Target, an HTH asnC-type domain-containing protein: MGEMDATDRQLVTLLQQDSRLPNAQLAEKLNISASACWRRVKALEQTGVIKRYAAIVEPKAMGLRFEAMVHVHLTRHDASALASFISAIQSRKEVTECFATTGQADYHLRVLCRDIEAYNAFLESFLFLHPAVNSATTNVILRQIKANAPITG

Starting design, a 65-residue minibinder: GNAELKASYEAQGEIVKGDLTLDQVKQMLRNFVVKNYKAMTPEVKAAYRDLLKAMAEKALRLDAQ

Co-folded model of the target and the binder:
Amino acid sequence: MGEMDATDRQLVTLLQQDSRLPNAQLAEKLNISASACWRRVKALEQTGVIKRYAAIVEPKAMGLRFEAMVHVHLTRHDASALASFISAIQSRKEVTECFATTGQADYHLRVLCRDIEAYNAFLESFLFLHPAVNSATTNVILRQIKANAPITG
Amino acid sequence: GNAELKASYEAQGEIVKGDLTLDQVKQMLRNFVVKNYKAMTPEVKAAYRDLLKAMAEKALRLDAQ
Repeated sequence: MGEMDATDRQLVTLLQQDSRLPNAQLAEKLNISASACWRRVKALEQTGVIKRYAAIVEPKAMGLRFEAMVHVHLTRHDASALASFISAIQSRKEVTECFATTGQADYHLRVLCRDIEAYNAFLESFLFLHPAVNSATTNVILRQIKANAPITG
Repeated sequence: GNAELKASYEAQGEIVKGDLTLDQVKQMLRNFVVKNYKAMTPEVKAAYRDLLKAMAEKALRLDAQ
């Protein structure tokens, strides 16, 4: 797979800013034909440069007012603990992101709940009951300073 | 044990009611690591829930000022 050319980079930039732009407007902004623009967008989708299109939703508008980053240490060398924990994480809608990292903790979860009571219920029903979880620390998210910034290359 | 843990959570709960800075609440939350939750009695679990709620609400309120 070769690198994107300048036109593809501009197309990706425009789509990250507003993916609702009609193909004709994209083509005009890039000074290419509508058919060339369409083929380039399709290629970006087919190669996976554009992963998917989705709306970004304001959590408070959905009644979700409590966010936390949960830092989780797992029990070391549990034979099936990792797979079980990852599967459980993937099934919980409260967990919007999960990262395996180096450093002080093994996993970092972004958790979004209606309120602190729902968050406590989430901890008690999932993280604190899971046999692989050694310990967990709650970092309350006070403000989201930056999110969903365009990816530039 | 459970009795010591409950007393610790309740003592921290009283501290949270006081005149704290945001940095002090952040430090309390940083130190609030939960291990061995399943061994806690219902009374200790309740104290844990109350403390986390108090600290989280305090931090959110202080940050909003």

The site on the target combines a helical face (I116, E117, Y119, N120, L123, E124, F128, L129), strand residues (F66, N134 to T138, V140) and a loop (I141 to R143). The binder meets it mainly with helix 3 and the preceding loop. All structures and outcomes here are model predictions, and experiments might show something different.

Each variant is compared with the template, the best design up to that point. Substitutions are always in the binder, and the partners named for them belong to the target.

## Variant 1

Binder A59, in helix 3, only grazes target L142. What does A59->S do?

Prediction: Computed binding goes down sharply, and the model cannot place the binder reliably. Serine is more polar and less favorable in a helix, which may matter, but so faint a contact does not explain the size of the loss.

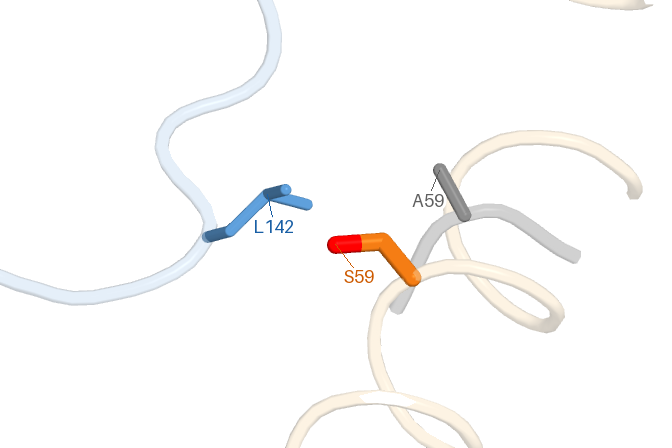
A59->S laid onto the template's pose near L142, with the old side chain gray, the new one orange and target residues blue. The close-ups each come from a single predicted structure, whose polar contacts are dashed; some don't hold up in repeat predictions, and the text doesn't count them.

## Variant 2

Loop residue N36 brushes target N134, while A56 in helix 3 rests against F66. How does N36->S/A56->L fare?

Prediction: The modelled interaction gets weaker, with no dependable binding position. Leucine may be too large for the space beside F66, though the loop change could also be responsible.

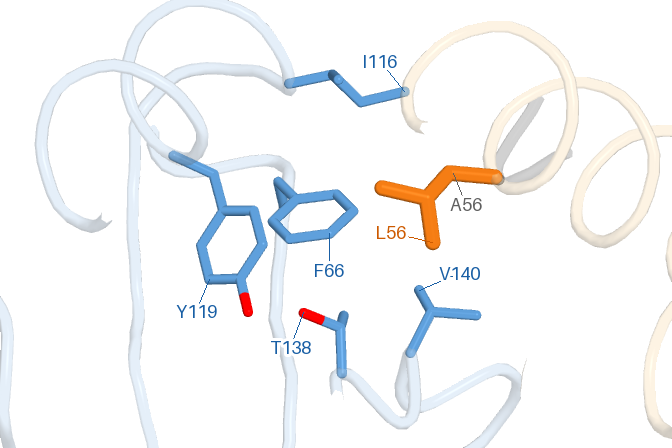
A56->L with target F66, I116, Y119, T138 and V140.

## Variant 3

Loop residue Y37 hydrogen-bonds to target E124 and lies against both it and F128, and A56 meets F66. What follows from Y37->M/A56->M?

Prediction: The predicted effect is negative, and the binder's placement becomes uncertain. Methionine cannot replace the tyrosine's hydrogen bond, and position 56 again grows, so either substitution could be costly.

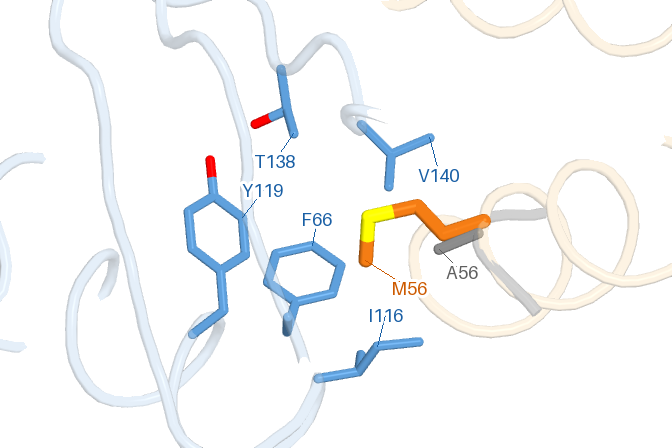
A56->M with target F66, I116, Y119, T138 and V140.

## Variant 4

In the loop, V33 skims target S135, A136 and T137, and K38 leans on L129. In helix 3, D63 contacts L142 and forms a salt bridge with R143. What about V33->I/K38->W/D63->I?

Prediction: Computed binding goes down, and no trustworthy complex emerges. Isoleucine cannot pair with the charge of R143, a plausible cost that cannot be separated from the added bulk in the loop.

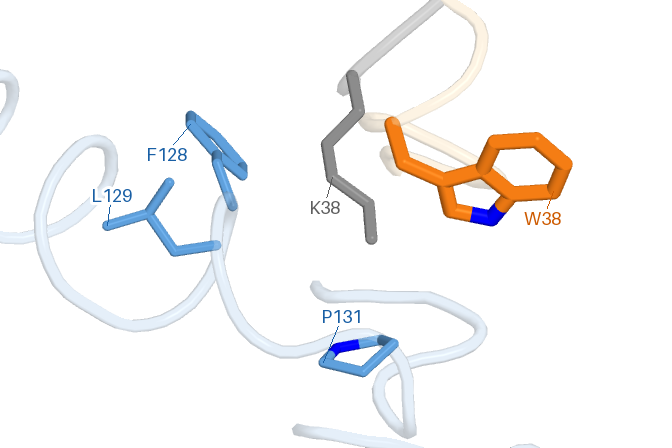
K38->W with target F128, L129 and P131.

## Variant 5

L60, in helix 3, sits against target F66, V140 and L142. What happens with L60->Q?

Prediction: Computed binding is essentially unchanged, and the template stays. Q60 makes only light contact with those residues and target R65, and binder L22 loses touch with L142. Close hydrophobic packing at position 60 appears dispensable in this design.

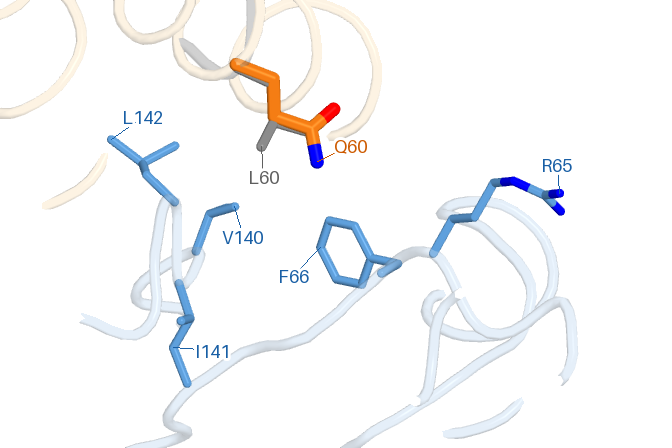
L60->Q with target R65, F66, V140, I141 and L142.

## Variant 6

A56 touches target F66, and D63 lies by L142 while pairing with R143. What is the effect of A56->P/D63->A?

Prediction: The modelled interaction gets much weaker, and the model finds no reliable arrangement. Proline probably disrupts helix 3, while alanine gives up the salt bridge; their shares are unknown.

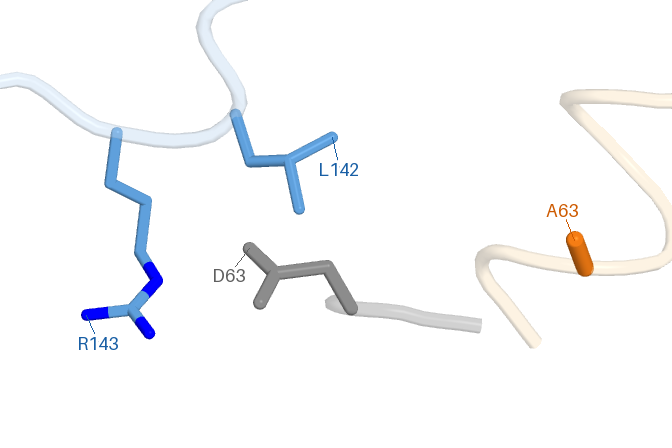
D63->A laid onto the template's pose, with target L142 and R143.

## Variant 7

Loop residue V33 has only glancing contact with target S135, A136 and T137. What does V33->T do?

Prediction: The predicted effect is positive, and this becomes the template. T33 hydrogen-bonds to T137, although binder L22 loses its contact with L142. Threonine keeps valine's branched shape while adding a hydroxyl, which likely suits this polar stretch of strand.

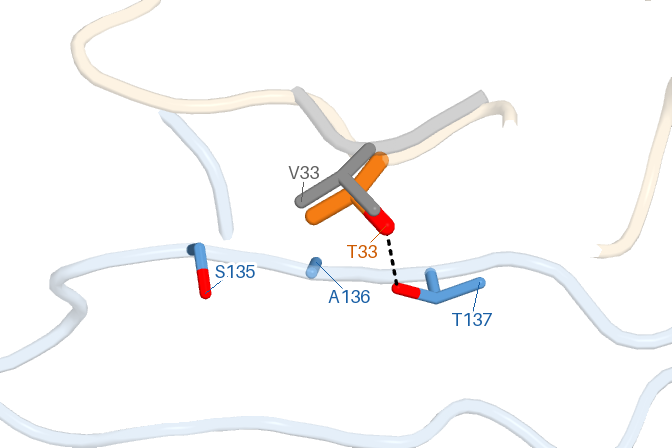
V33->T with target S135, A136 and T137.

## Variant 8

F32 in the loop brushes target A136, T137 and T138, and K38 meets L129. K53 in helix 3 contacts I116 and forms a salt bridge with E117. How does F32->Y/K38->P/K53->P fare?

Prediction: Computed binding falls steeply, leaving the binder without a clear position. The prolines are the likeliest cause, since one could distort the loop and the other break the helix, but neither is tested alone.

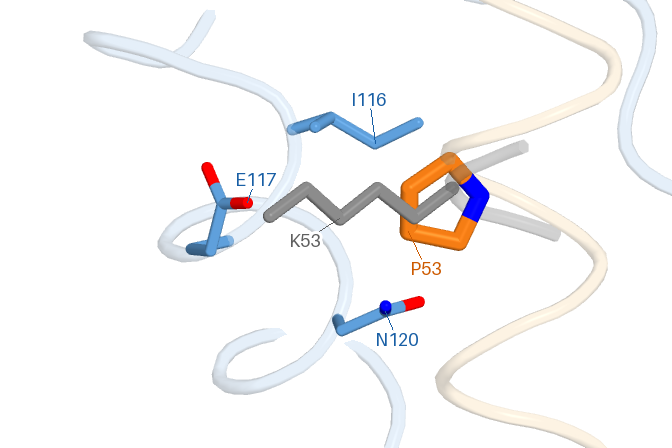
K53->P with target I116, E117 and N120.

## Variant 9

T33 hydrogen-bonds to target T137, and A59 lies at the edge of L142. What comes of T33->M/A59->Y?

Prediction: The predicted effect is strongly negative, and the docking is unreliable. Methionine removes the hydroxyl that bonds to T137. Both replacements of A59 so far accompany large losses, hinting that this position tolerates little change.

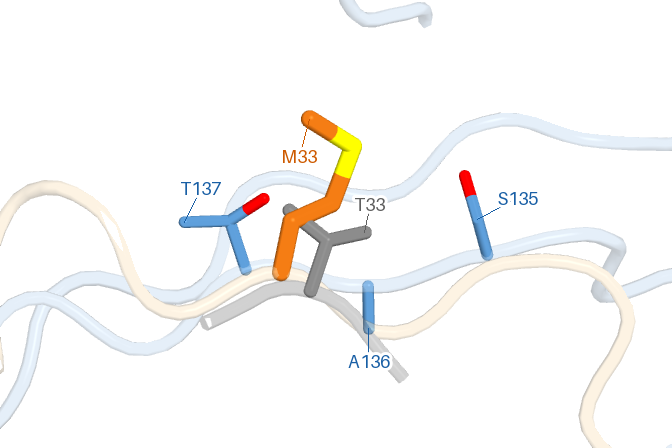
T33->M with target S135, A136 and T137.

## Variant 10

In helix 3, Y48 rests on target F128, while K53 touches I116 and pairs with E117. What happens with Y48->W/K53->Y?

Prediction: The modelled interaction gets weaker. W48 spreads over L123, E124 and F128, and Y53 stays against I116 and E117 without a salt bridge. Binder L22 regains L142, and A56 takes over from L52 in touching I116. The broader contact evidently does not compensate, but the contacts reveal no single cause.

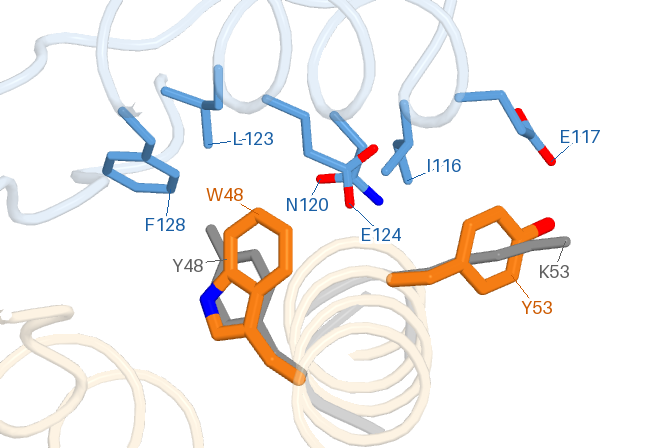
Y48->W/K53->Y with target I116, E117, N120, L123, E124 and F128.

## Variant 11

Y48 contacts target F128, and L52, a turn further along helix 3, nestles against I116, Y119 and T138. What does Y48->R/L52->M do?

Prediction: Computed binding goes up greatly, and both substitutions enter the template. R48 keeps the F128 contact, adding a salt bridge with E124 and a hydrogen bond to N120. M52 meets N120 and T138. Elsewhere, binder L22 regains L142, Y37 reaches L129, and R49 makes a backbone hydrogen bond with N120.

Arginine plausibly fits because its long stem can lie on an aromatic ring while its charged tip reaches polar partners, though methionine may contribute too.

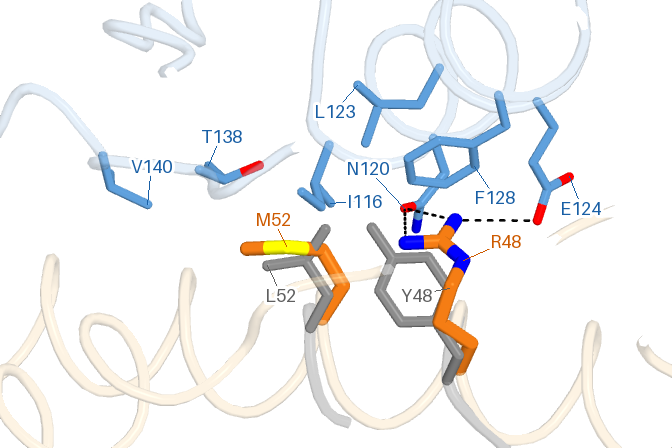
Y48->R/L52->M with target I116, N120, L123, E124, F128, T138 and V140.

## Variant 12

Loop residue V34 touches target F128 and shares a backbone hydrogen bond with A136. R48 engages N120, E124 and F128, and L60 meets F66, V140 and L142. What about V34->P/R48->Y/L60->I?

Prediction: The modelled interaction gets far weaker. P34 and Y48 keep only F128, I60 keeps only V140, and binder L22, K35 and Y37 each lose a contact. Proline has no backbone NH to donate and tyrosine no positive charge, so the missing polar bonds probably account for much of the drop.

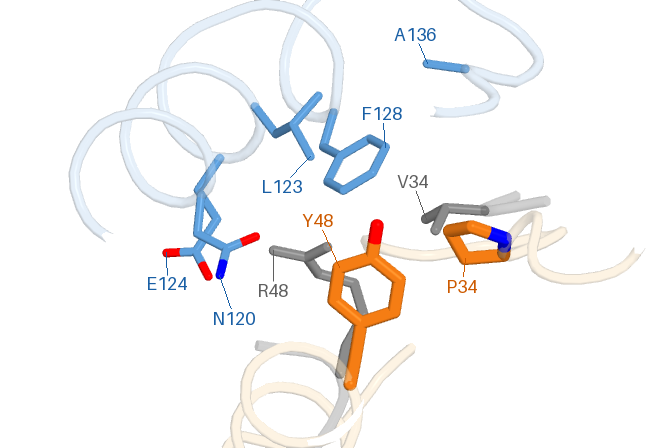
V34->P/R48->Y with target N120, L123, E124, F128 and A136.

## Variant 13

G13, in helix 1, has no lasting contact with the target. M52 touches N120 and T138, and K53 contacts I116 and pairs with E117. How does G13->M/M52->L/K53->F fare?

Prediction: The modelled interaction gets stronger, and all three substitutions are carried forward. L52 meets Y119 and T138, F53 lies across I116, E117 and N120, and M13 still has no regular partner. Binder Y37 regains its hydrogen bond to E124, while R49 loses E124 and its backbone bond with N120.

The phenyl ring may cover enough surface to offset the lost salt bridges, and replacing glycine may steady helix 1. Neither effect is isolated.

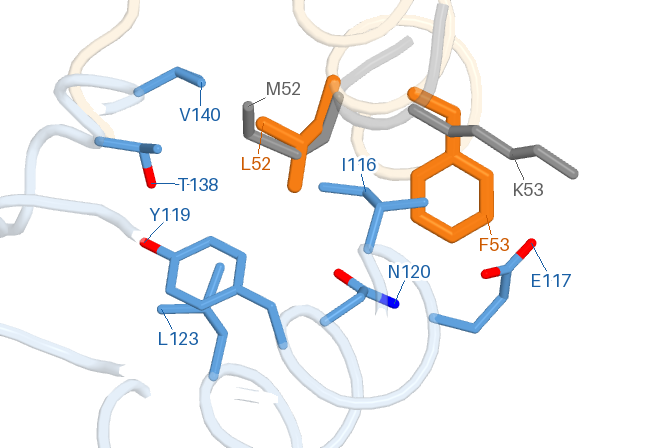
M52->L/K53->F with target I116, E117, Y119, N120, L123, T138 and V140.

## Variant 14

Loop residue F32 only skims target A136, T137 and T138. What follows from F32->Y?

Prediction: Computed binding goes down. Y32 makes the same faint contacts, so they do not explain the result. The added hydroxyl may sit poorly within the binder itself.

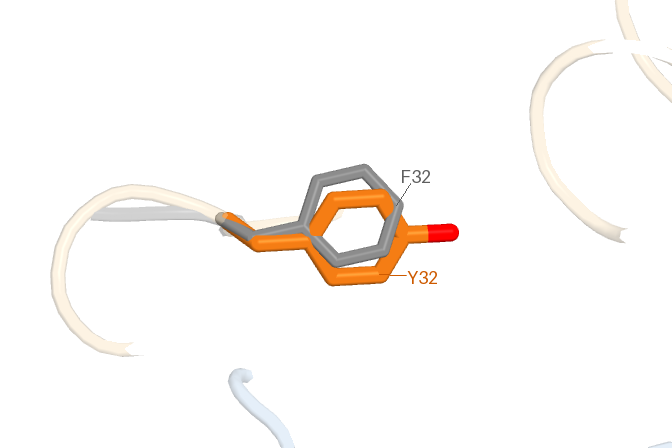
F32->Y, with no target residue near enough to be drawn.

## Variant 15

L29, in helix 2, grazes target T137, T138 and V140, while L60 lies against F66, V140 and L142. What does L29->I/L60->I do?

Prediction: The predicted effect is negative. I29 no longer reaches V140, and I60 loses L142. Since glutamine at 60 loosens contacts without a predicted cost, the trouble may instead be isoleucine's branching next to the backbone, which can fit helices less well.

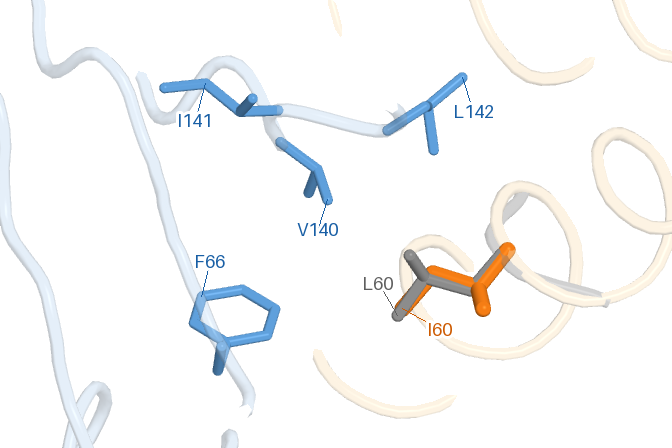
L60->I with target F66, V140, I141 and L142.

## Variant 16

R48 bonds to target N120 and E124 and rests on F128. D63 touches L142 and pairs with R143. What is the effect of R48->Y/D63->E?

Prediction: Computed binding drops a long way. E63 preserves the aspartate's contacts, whereas Y48 retains only F128. Binder R49 picks up a salt bridge with E124 and A56 reaches I116, but Y37 loses L129 and F53 loses N120. Together with variants 11 and 12, this points to R48's polar bonds, although position 48 never changes alone.

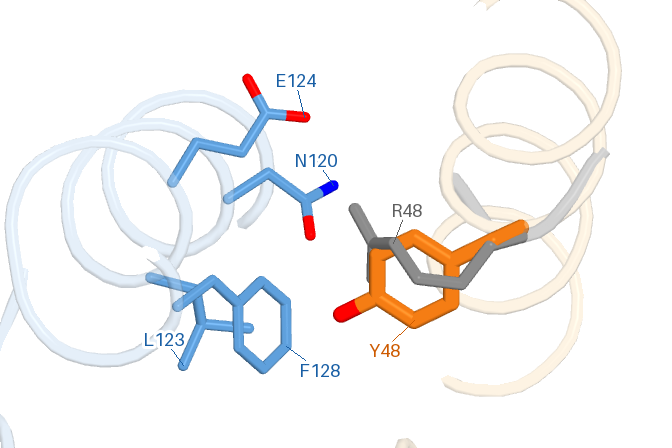
R48->Y with target N120, L123, E124 and F128.

## Variant 17

L52 sits against target Y119 and T138. What happens with L52->D?

Prediction: The modelled interaction gets much weaker, and the binder has no reliable placement. Leucine and methionine both fit here, so the likely problem is putting a short, charged side chain into a largely nonpolar space with no positive partner.

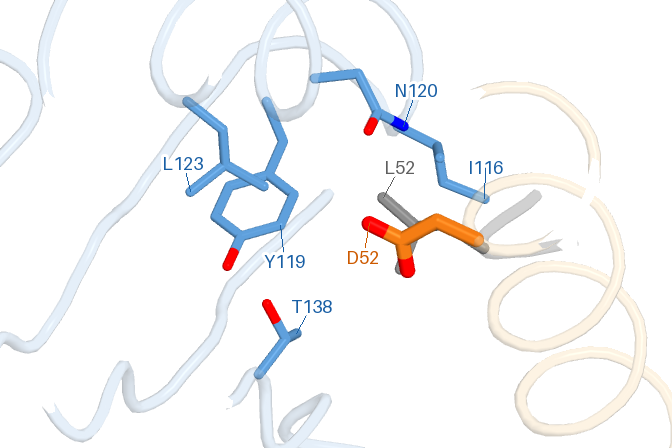
L52->D with target I116, Y119, N120, L123 and T138.

## Variant 18

T33 hydrogen-bonds to target T137, V34 touches F128 and bonds to the backbone of A136, and L60 meets F66, V140 and L142. How does T33->V/V34->M/L60->F fare?

Prediction: The predicted effect is negative. M34 and F60 keep their predecessors' contacts, but V33 merely brushes S135, A136 and T137. The lost hydrogen bond is the likeliest reason, mirroring variant 7.

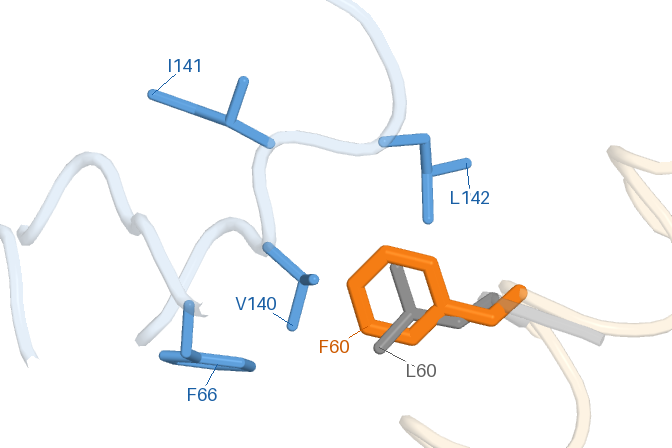
L60->F with target F66, V140, I141 and L142.

## The final design

The best design overall is variant 13: GNAELKASYEAQMEIVKGDLTLDQVKQMLRNFTVKNYKAMTPEVKAARRDLLFAMAEKALRLDAQ

It differs from the start by G13->M/V33->T/Y48->R/K53->F. Its computed binding is far stronger, and the model is confident about its interface.

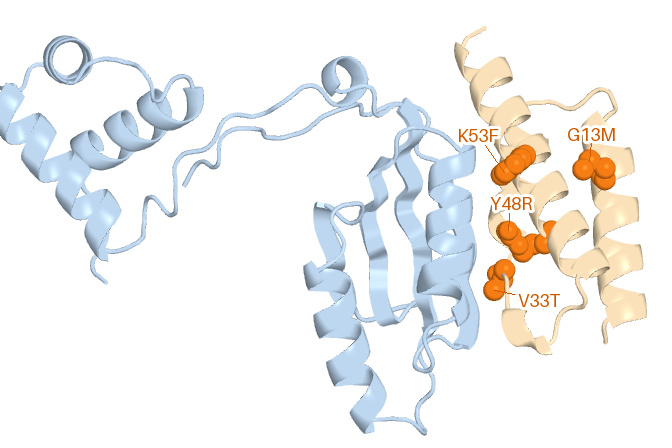
The final complex, with the target pale blue, the binder pale orange and side chains that differ from the start as orange spheres.

## What this target wants

Along the target's strand, the predictions favor a small hydroxyl side chain, threonine, at binder position 33 to bond with T137, and a backbone at 34 able to bond with A136. On the helical face they favor arginine at 48, spanning N120, E124 and F128, with Y37 also engaging E124 and F128.

Position 52 suits a hydrophobic residue such as leucine beside target Y119 and T138. Phenylalanine at 53 covers I116, E117 and N120, though its benefit is seen only alongside other changes. An acid at 63 pairs with R143, while position 60 accepts either leucine or glutamine.

The predictions argue against aspartate at 52, serine at 59 and tyrosine at 32, each tested alone. From combined substitutions, and so with less certainty, they also disfavor larger residues at 56 and 59, large aromatics in place of R48, and proline in the binding loop or helix 3.